# Substitutions in a minibinder against an archaeal KEOPS subunit

The target was a KEOPS complex subunit from Candidatus Bathyarchaeota archaeon.

Target sequence: MIYSPVKAIFKIIYSNIEVAKLVFDSIQPDNTNLPPYIEVQSTIRNNVLMFKIKSWKKLGSLFYAIDDLLQCISSIEKVKAITNDLNS

Starting binder sequence: SEIEELLRDFDRLLSRLFSDPEEIERIRNTVAARIAGAKSLEEVEAIVAEVLVQNAEDSTSQNLPPRHILIEIELRQ

Here is the predicted structure of the unmutated complex.
């Protein structure tokens, strides 16, 4: 019997490839303080950023991890939006 | 309870994904209606995961670049 985690795959489709790359480069393992029962893998292809998240606890822990990751992503997105406004 | 904890975590994530209060409330009401007949934590988990997958999108956040979020969830067998 193989133990399996609950899993989430979420994709963020940006309208701008530059934003997707910035977020991908900014959100790396060292940028997260997730519990040891959470595993996150990220990949990028053009304007699509994909996260695979695994949790060896219950579904709620997966939701917590997704929320925490999206909070970090949103912070990066806000910085980029502010920078664009200043340059326009 | 475990169900209450799950729903709290779900609601926090929902508020992250959506900015429109009316959309958030609609999704909450959908979950509340469907879990009323649920008989186990596993059934509630399945309902919450399904509702999240069907509704997950954040294209209306202020001060953020336009984006779409698609979510798939695989529950433990």
């Amino acid at each position: 019997m193989i133990y399996s985690p609950v899993k989430a795959i979420f994709k963020i489709i940006y309208s701008n490839i530059e934003v997707a790359k910035l977020v991908f480069d900014s959100i790396q393992p060292d940028n997260t303080n997730l519990p040891p029962y959470i595993e996150v893998q990220s990949t990028i292809r053009n304007n699509v950023l994909m996260f695979k998240i695994k949790s060896w606890k219950k579904l709620g822990s997966l939701f917590y991890a997704i929320d925490d990751l999206l909070q970090c992503i949103s912070s990066i997105e806000k910085v980029k939006a502010i920078t664009n406004d200043l340059n326009s | 309870s475990e169900i209450e904890e799950l729903l709290r975590d779900f609601d926090r994530l929902l508020s992250r994904l959506f900015s429109d209060p009316e959309e958030i409330e609609r999704i909450r009401n959908t979950v509340a209606a469907r879990i009323a007949g649920a008989k186990s934590l596993e059934e509630v988990e399945a309902i919450v995961a399904e509702v999240l997958v069907q509704n997950a999108e954040d294209s209306t956040s202020q001060n953020l670049p336009p984006r779409h979020i698609l979510i798939e969830i695989e529950l433990r067998q």

Every structure and outcome here was predicted by computer, and no binding was measured.

## 1. D9E and I71Y

The starting binder served as the template, the design on which substitutions were made. Its helical Asp9 lay against target Gly60, and its strand residue Ile71 against target Phe10. The substitutions were predicted to be neutral, so the template stayed. The longer Glu9 reached target Tyr64 instead, while Tyr71 still met target Phe10, apparently exchanging contacts for comparable ones.

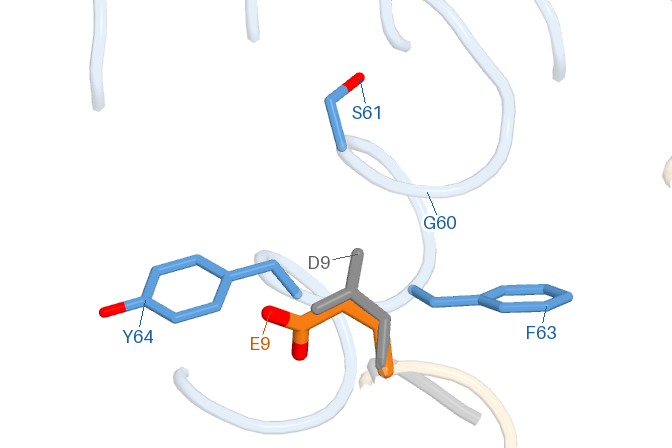
D9E beside target Gly60, Phe63 and Tyr64, with the old side chain gray, the new one orange and target residues blue. Dashes in these pictures mark polar contacts in a single prediction; the text goes by what most predictions agree on, which may be fewer bonds.

## 2. L13Y and R67Q

Binder Leu13 nestled among target Phe63, Ile66 and Asp67. In the binder's loop, Arg67 touched target Ile12 and Tyr14 and formed a salt bridge with Glu77. This design was a far poorer predicted binder and was discarded. It could not be placed reliably on the target. Tyrosine may have overfilled the leucine's site, though the lost charge could also have mattered.

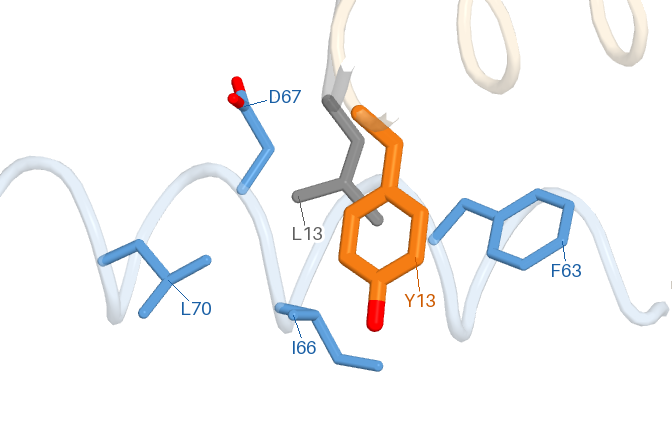
L13Y with target Phe63, Ile66, Asp67 and Leu70.

## 3. L6I and R12P

In the binder's first helix, Leu6 contacted target Leu59 and Phe63, while Arg12 rested on target Tyr64 and paired with Asp67. The substitutions were predicted to be deleterious and were dropped. Ile6 only grazed target Phe63, and Pro12 hardly reached Asp67. Proline lacks the backbone hydrogen that a helix needs, so it may have distorted this binding surface.

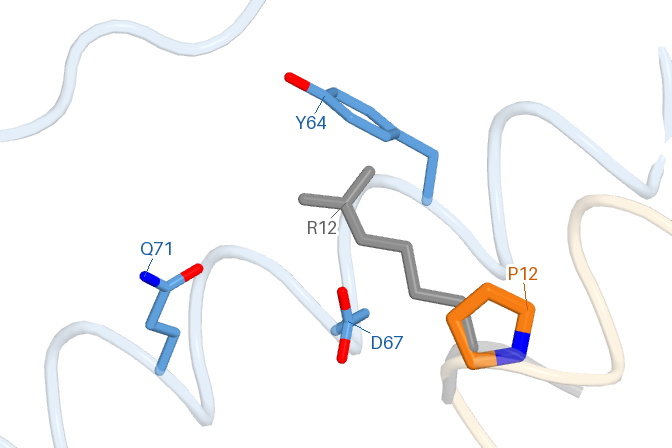
R12P with target Tyr64, Asp67 and Gln71.

## 4. R12Y and P66H

Binder Arg12, the partner of target Asp67, was replaced again, alongside loop residue Pro66, whose backbone hydrogen-bonded to target Ser15. The pair was predicted to be tolerated, leaving the template unchanged. Tyr12 merely brushed target Asp67, while His66 kept the backbone bond and added contact with target Glu77. The salt bridge therefore seemed dispensable in this setting.

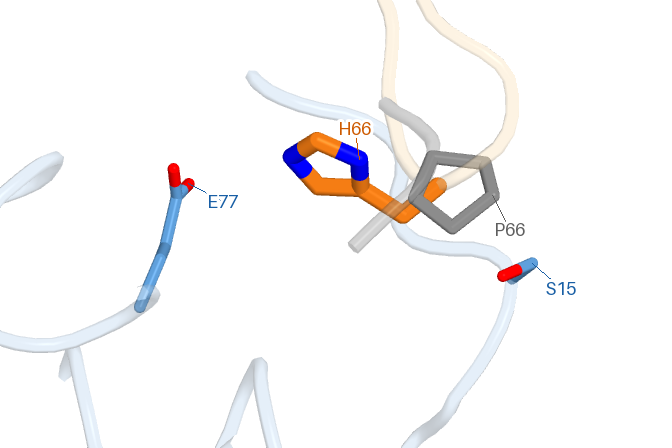
P66H with target Ser15 and Glu77.

## 5. E72V and L75W

Binder Glu72 paired through its backbone with target Ile9, and Leu75, just beyond the strand, touched target Leu59. The design underperformed severely in silico and was set aside. Val72 held the pairing and Trp75 added target Val6, but binder Pro66 lost its bond to target Ser15, and binder Ile69 left target Ile12. The bulky tryptophan may have shifted the strand.

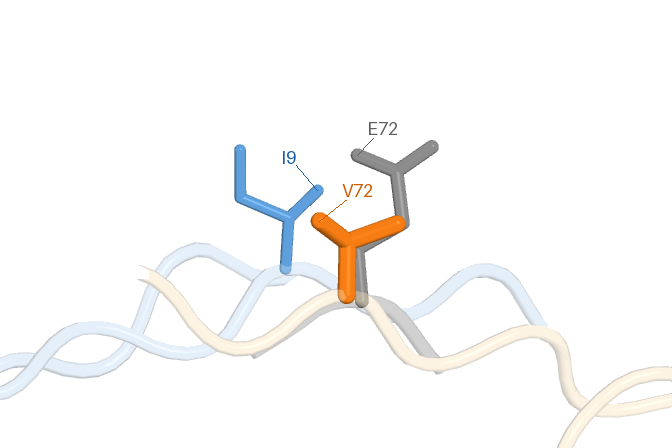
E72V with target Ile9.

## 6. L41E and L75A

Leu41, in the binder's third helix, leaned on target Lys58, and binder Leu75 on target Leu59. These substitutions were predicted to be harmful and were not kept. Glu41 formed a salt bridge with target Lys58, but Ala75 had no lasting target contact. An exposed charge pair probably could not repay the lost hydrophobic packing.

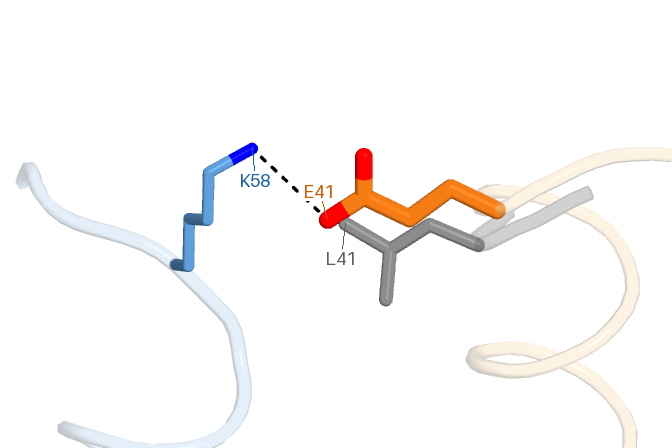
L41E with target Lys58.

## 7. L6M and L75F

Binder Leu6 and Leu75 both touched target Leu59, with Leu6 also meeting Phe63. The result was a poorer predicted binder, and the template remained. Met6 added target Gly60 and Phe75 retained Leu59, but binder Glu2 lost its salt bridge to target Lys58, and binder Ile73 left target Phe63. Leucine's shape may have suited this patch better than other hydrophobic shapes.

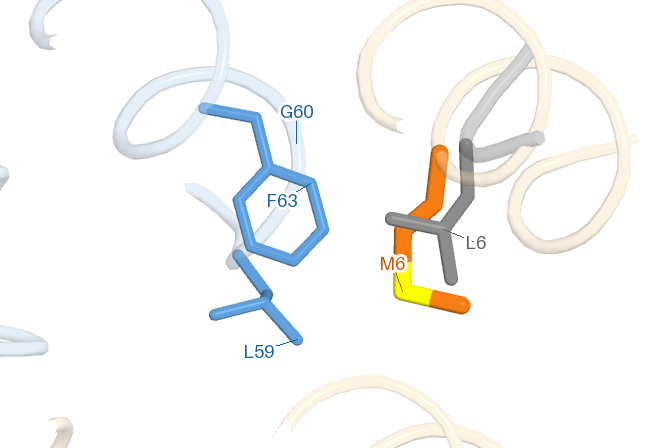
L6M with target Leu59, Gly60 and Phe63.

## 8. E2N and N63D

Binder Glu2 formed a salt bridge with target Lys58, while loop residue Asn63 scarcely reached target Ala81. The substitutions were predicted to be harmless but were not adopted. Asn2 hydrogen-bonded to target Lys58, and Asp63 made no persistent contact. A neutral polar partner apparently sufficed at this edge.

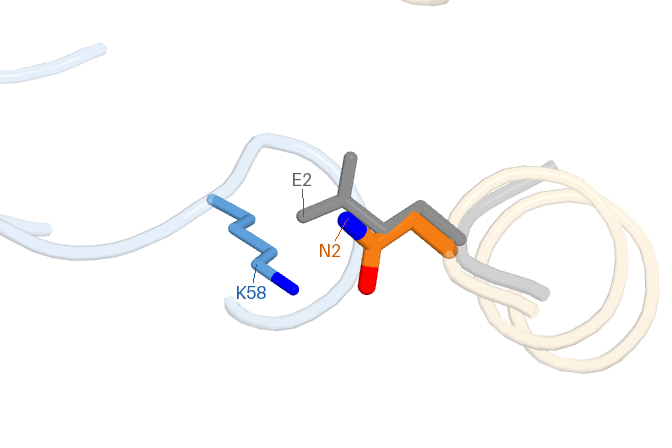
E2N with target Lys58.

## 9. F10V and I69Y

Binder Phe10 rested on target Phe63, and strand residue Ile69 on target Ile12. This pair was predicted to be severely damaging and was abandoned. Val10 still touched target Phe63, while Tyr69 spread across target Phe10, Ile12 and Leu70. Despite that wider reach, tyrosine may have crowded the strand, or valine may have left a cavity.

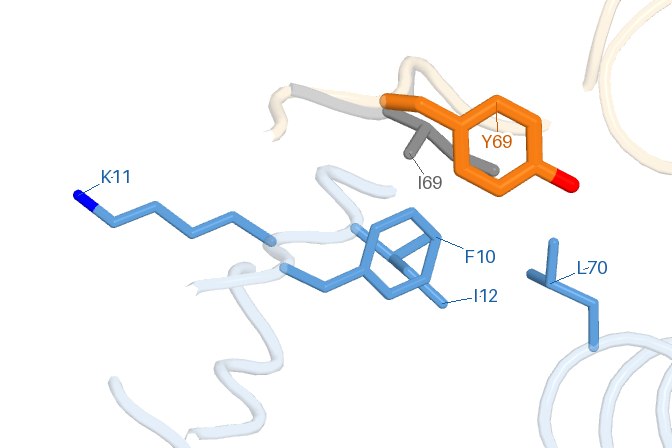
I69Y with target Phe10, Lys11, Ile12 and Leu70.

## 10. L64R and H68E

Binder loop residue Leu64 lay against target Glu77 and Lys78, and binder His68 made a backbone bond with target Ile13. The design underperformed in silico and was rejected. Glu68 preserved the bond and also leaned on target Ile13, but Arg64 found no stable partner. Its positive charge may have been unwelcome near target Lys78.

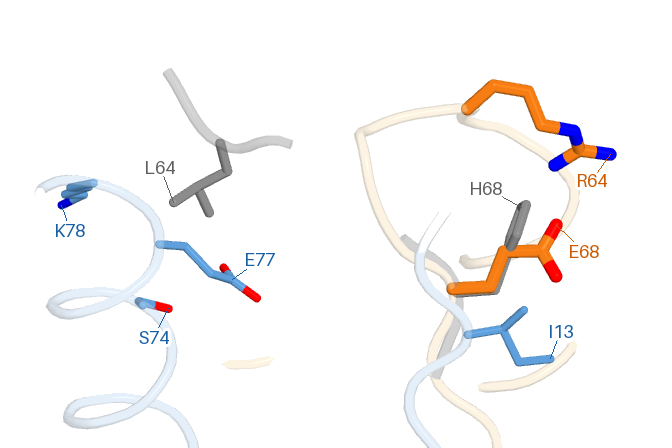
H68E and L64R with target Ile13, Ser74, Glu77 and Lys78.

## 11. R67A and R76Y

Binder Arg67 contacted target Ile12, Tyr14 and Glu77. Binder Arg76 touched target Val6 and hydrogen-bonded to Tyr3 and the backbones of Ser4 and Lys57. Replacing both was predicted to be neutral, so the template stood. Ala67 retained only target Tyr14, and Tyr76 skimmed Ser4. The contacts did not explain this tolerance, but it cast suspicion on L13Y in design 2.

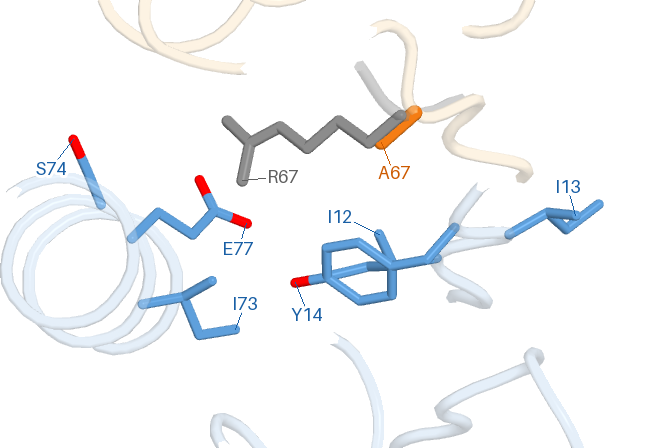
R67A with target Ile12, Tyr14 and Glu77.

## 12. L70E and E74Q

Binder strand residues Leu70 and Glu74 made backbone bonds with target Lys11 and Lys7, respectively, and Glu74 also lay along Lys7. The substitutions were predicted to be beneficial, and this design became the template. Both backbone pairings survived, and Glu70 gained contact with target Ile13. Glutamate may have suited an exposed site near the positive Lys11, although no salt bridge appeared and either substitution could have contributed.

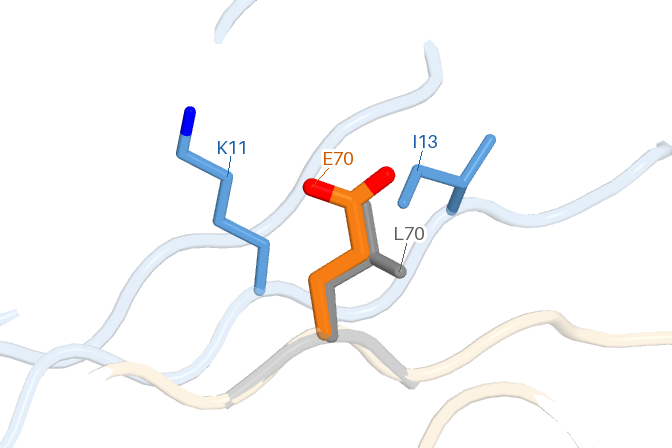
L70E with target Lys11 and Ile13.

## 13. D9N and I71L

In the new template, binder Asp9 touched target Gly60 and Phe63, and binder Ile71 met target Phe10. The pair was predicted to be deleterious and was left behind. Asn9 hydrogen-bonded to the backbone of target Gly60 but lost Phe63, while Leu71 made only glancing contact with target Ala8, Ile9 and Phe10. Looser packing at either position could have been responsible.

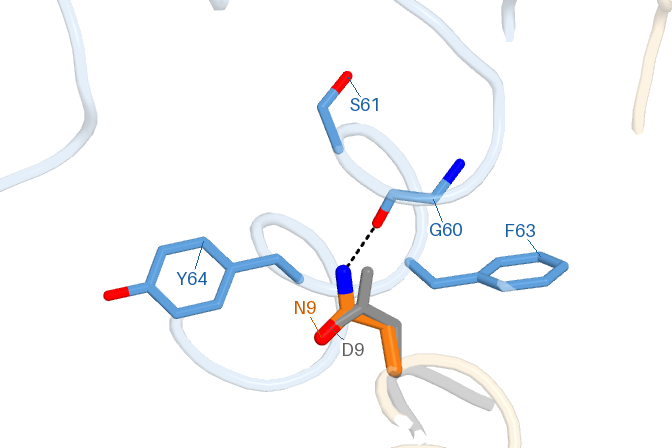
D9N with target Gly60, Ser61, Phe63 and Tyr64.

## 14. D9N and I69V

Binder Asp9, beside target Gly60 and Phe63, again became asparagine, while binder Ile69, against target Ile12, was shortened. This too was a poorer predicted binder and was not retained. Val69 still reached target Ile12, and Asn9 repeated its bond to Gly60. The shared D9N suggested that position 9 preferred an acid, consistent with the tolerated glutamate in design 1.

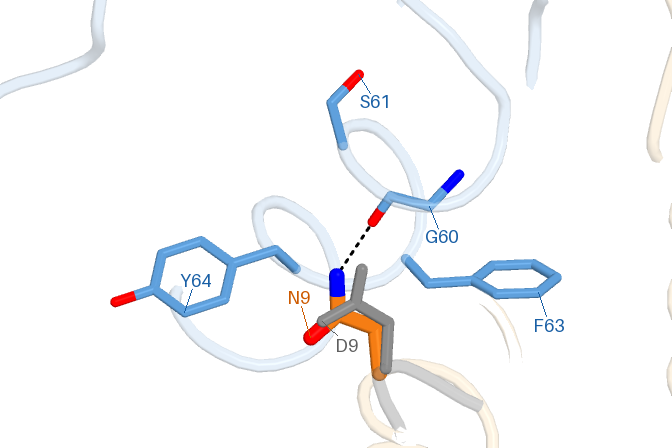
D9N alongside target Gly60, Ser61, Phe63 and Tyr64.

## 15. P65I and I69V

Binder loop residue Pro65 touched target Val19 and Glu77, and binder Ile69 touched target Ile12. This design outperformed the template in silico and replaced it, carrying L70E and E74Q forward. Ile65 extended its contacts to target Tyr14 and Lys80, while Val69 moved onto target Phe10. Binder Ile71 and Ile73 gained target Ile66 and Leu59, respectively. Fuller hydrophobic packing by the loop and a reseated strand probably helped, though neither substitution was tested alone.

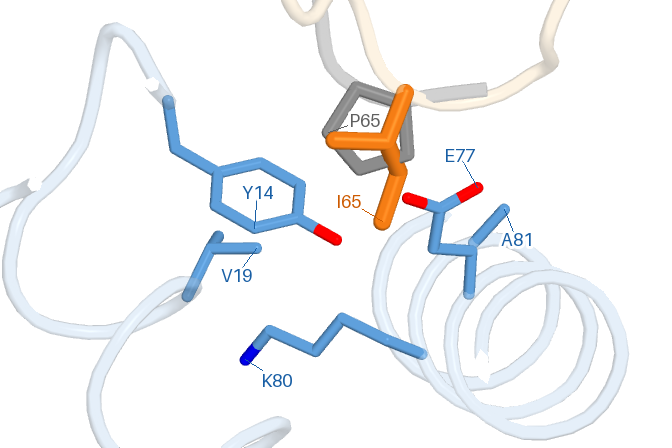
P65I with target Tyr14, Val19, Glu77, Lys80 and Ala81.

## 16. S15R and H68G

Binder Ser15, in the first helix, had no regular target contact, whereas binder His68 met target Ile13 through both packing and a backbone bond. The substitutions were predicted to be tolerated, and the template was kept. Arg15 also stayed clear of the target, and Gly68 retained only the bond, suggesting that the backbone did the useful work there.

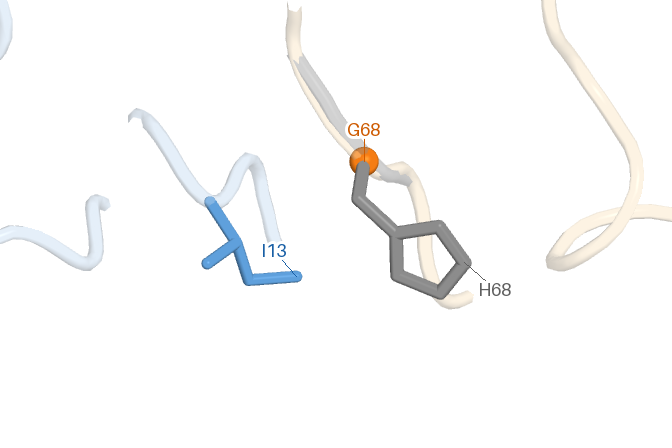
H68G with target Ile13.

## 17. D9H and E70L

Binder Asp9 contacted target Gly60 and Phe63, while binder Glu70 paired with target Lys11 and touched Ile13. The substitutions were predicted to be harmful and were discarded. His9 traded target Phe63 for Tyr64, and the restored Leu70 kept glutamate's contacts. Each substitution removed a negative charge, so either loss might have explained the decline.

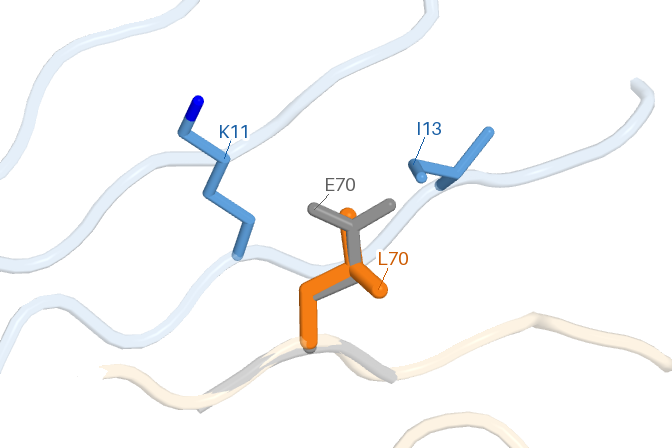
E70L with target Lys11 and Ile13.

## 18. L64A and H68G

Binder Leu64 lay against target Lys78 and Ala81, and binder His68 against target Ile13. Trimming both was predicted to be neutral, and the template stayed. Ala64 touched target Glu77 and Lys78, while Gly68 again held its backbone bond. Neither position appeared to need a large side chain.

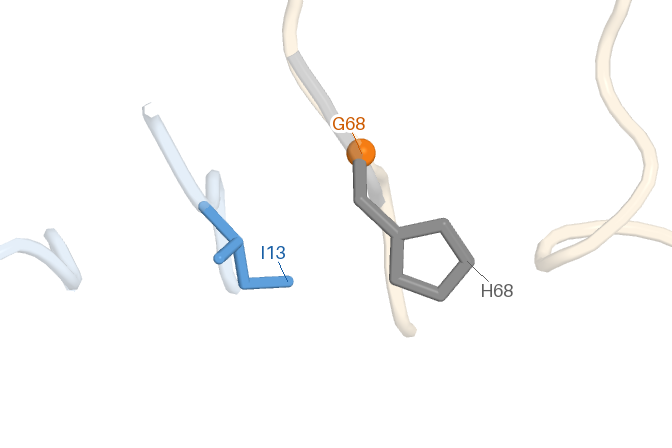
H68G beside target Ile13.

## 19. F10W and I65F

Binder Phe10 contacted target Phe63, and binder Ile65 contacted target Tyr14, Val19, Glu77 and Lys80. Enlarging both was predicted to be harmless but did not displace the template. Trp10 stayed on target Phe63 and Phe65 added Ala81, while binder Ile71 and Ile73 lost their recently gained contacts. Both sites seemed to accept larger rings, with gains and losses perhaps cancelling.

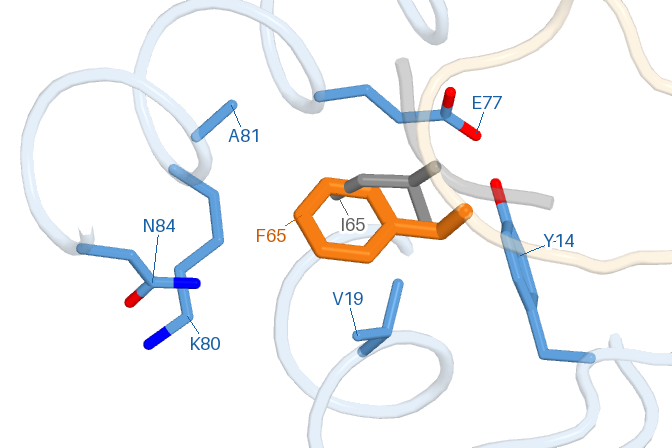
I65F with target Tyr14, Val19, Glu77, Lys80, Ala81 and Asn84.

## The resulting binder

Design 15 was the best overall. With P65I, I69V, L70E and E74Q, it was a far better predicted binder than the starting sequence, and its interface was modelled with confidence.

Final sequence: SEIEELLRDFDRLLSRLFSDPEEIERIRNTVAARIAGAKSLEEVEAIVAEVLVQNAEDSTSQNLIPRHVEIEIQLRQ

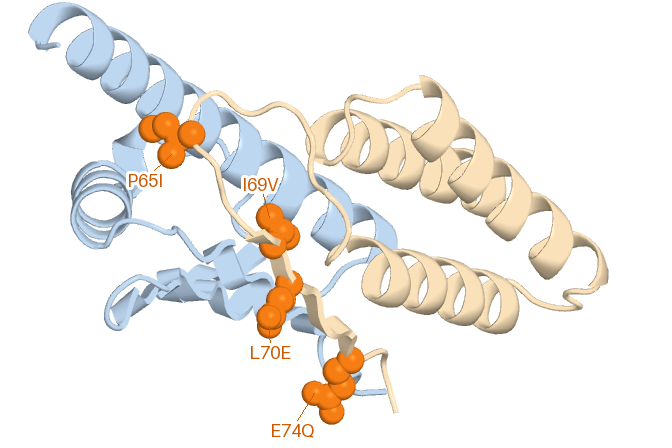
The final complex, with the target pale blue, the binder pale orange and side chains that differ from the start shown as orange spheres.

## What the predictions favored against this target

The predictions favored a hydrophobic cluster around target Phe63, supplied by binder Leu6, Phe10, Leu13, Val48 and Leu52, with binder Ile73 and Leu75 covering target Leu59. Leucine appeared preferable at binder positions 6, 13 and 75, an aromatic ring at 10, and an acid at 9.

They also favored a strand paired through binder positions 68, 70, 72 and 74 with target Ile13, Lys11, Ile9 and Lys7. Compact, branched Val69 and Ile71 faced target Phe10, with polar Glu70 and Gln74 on the strand's other face. A substantial hydrophobic side chain at binder position 65 suited the patch around target Tyr14 and Val19.

Salt bridges from binder positions 2, 12 and 67 seemed negotiable. Because substitutions came in pairs, the warnings remained inferences, but the predictions argued against proline within the first helix, tyrosine at 13 or 69, a small residue at 10, arginine at 64, and either shrinking or enlarging Leu75.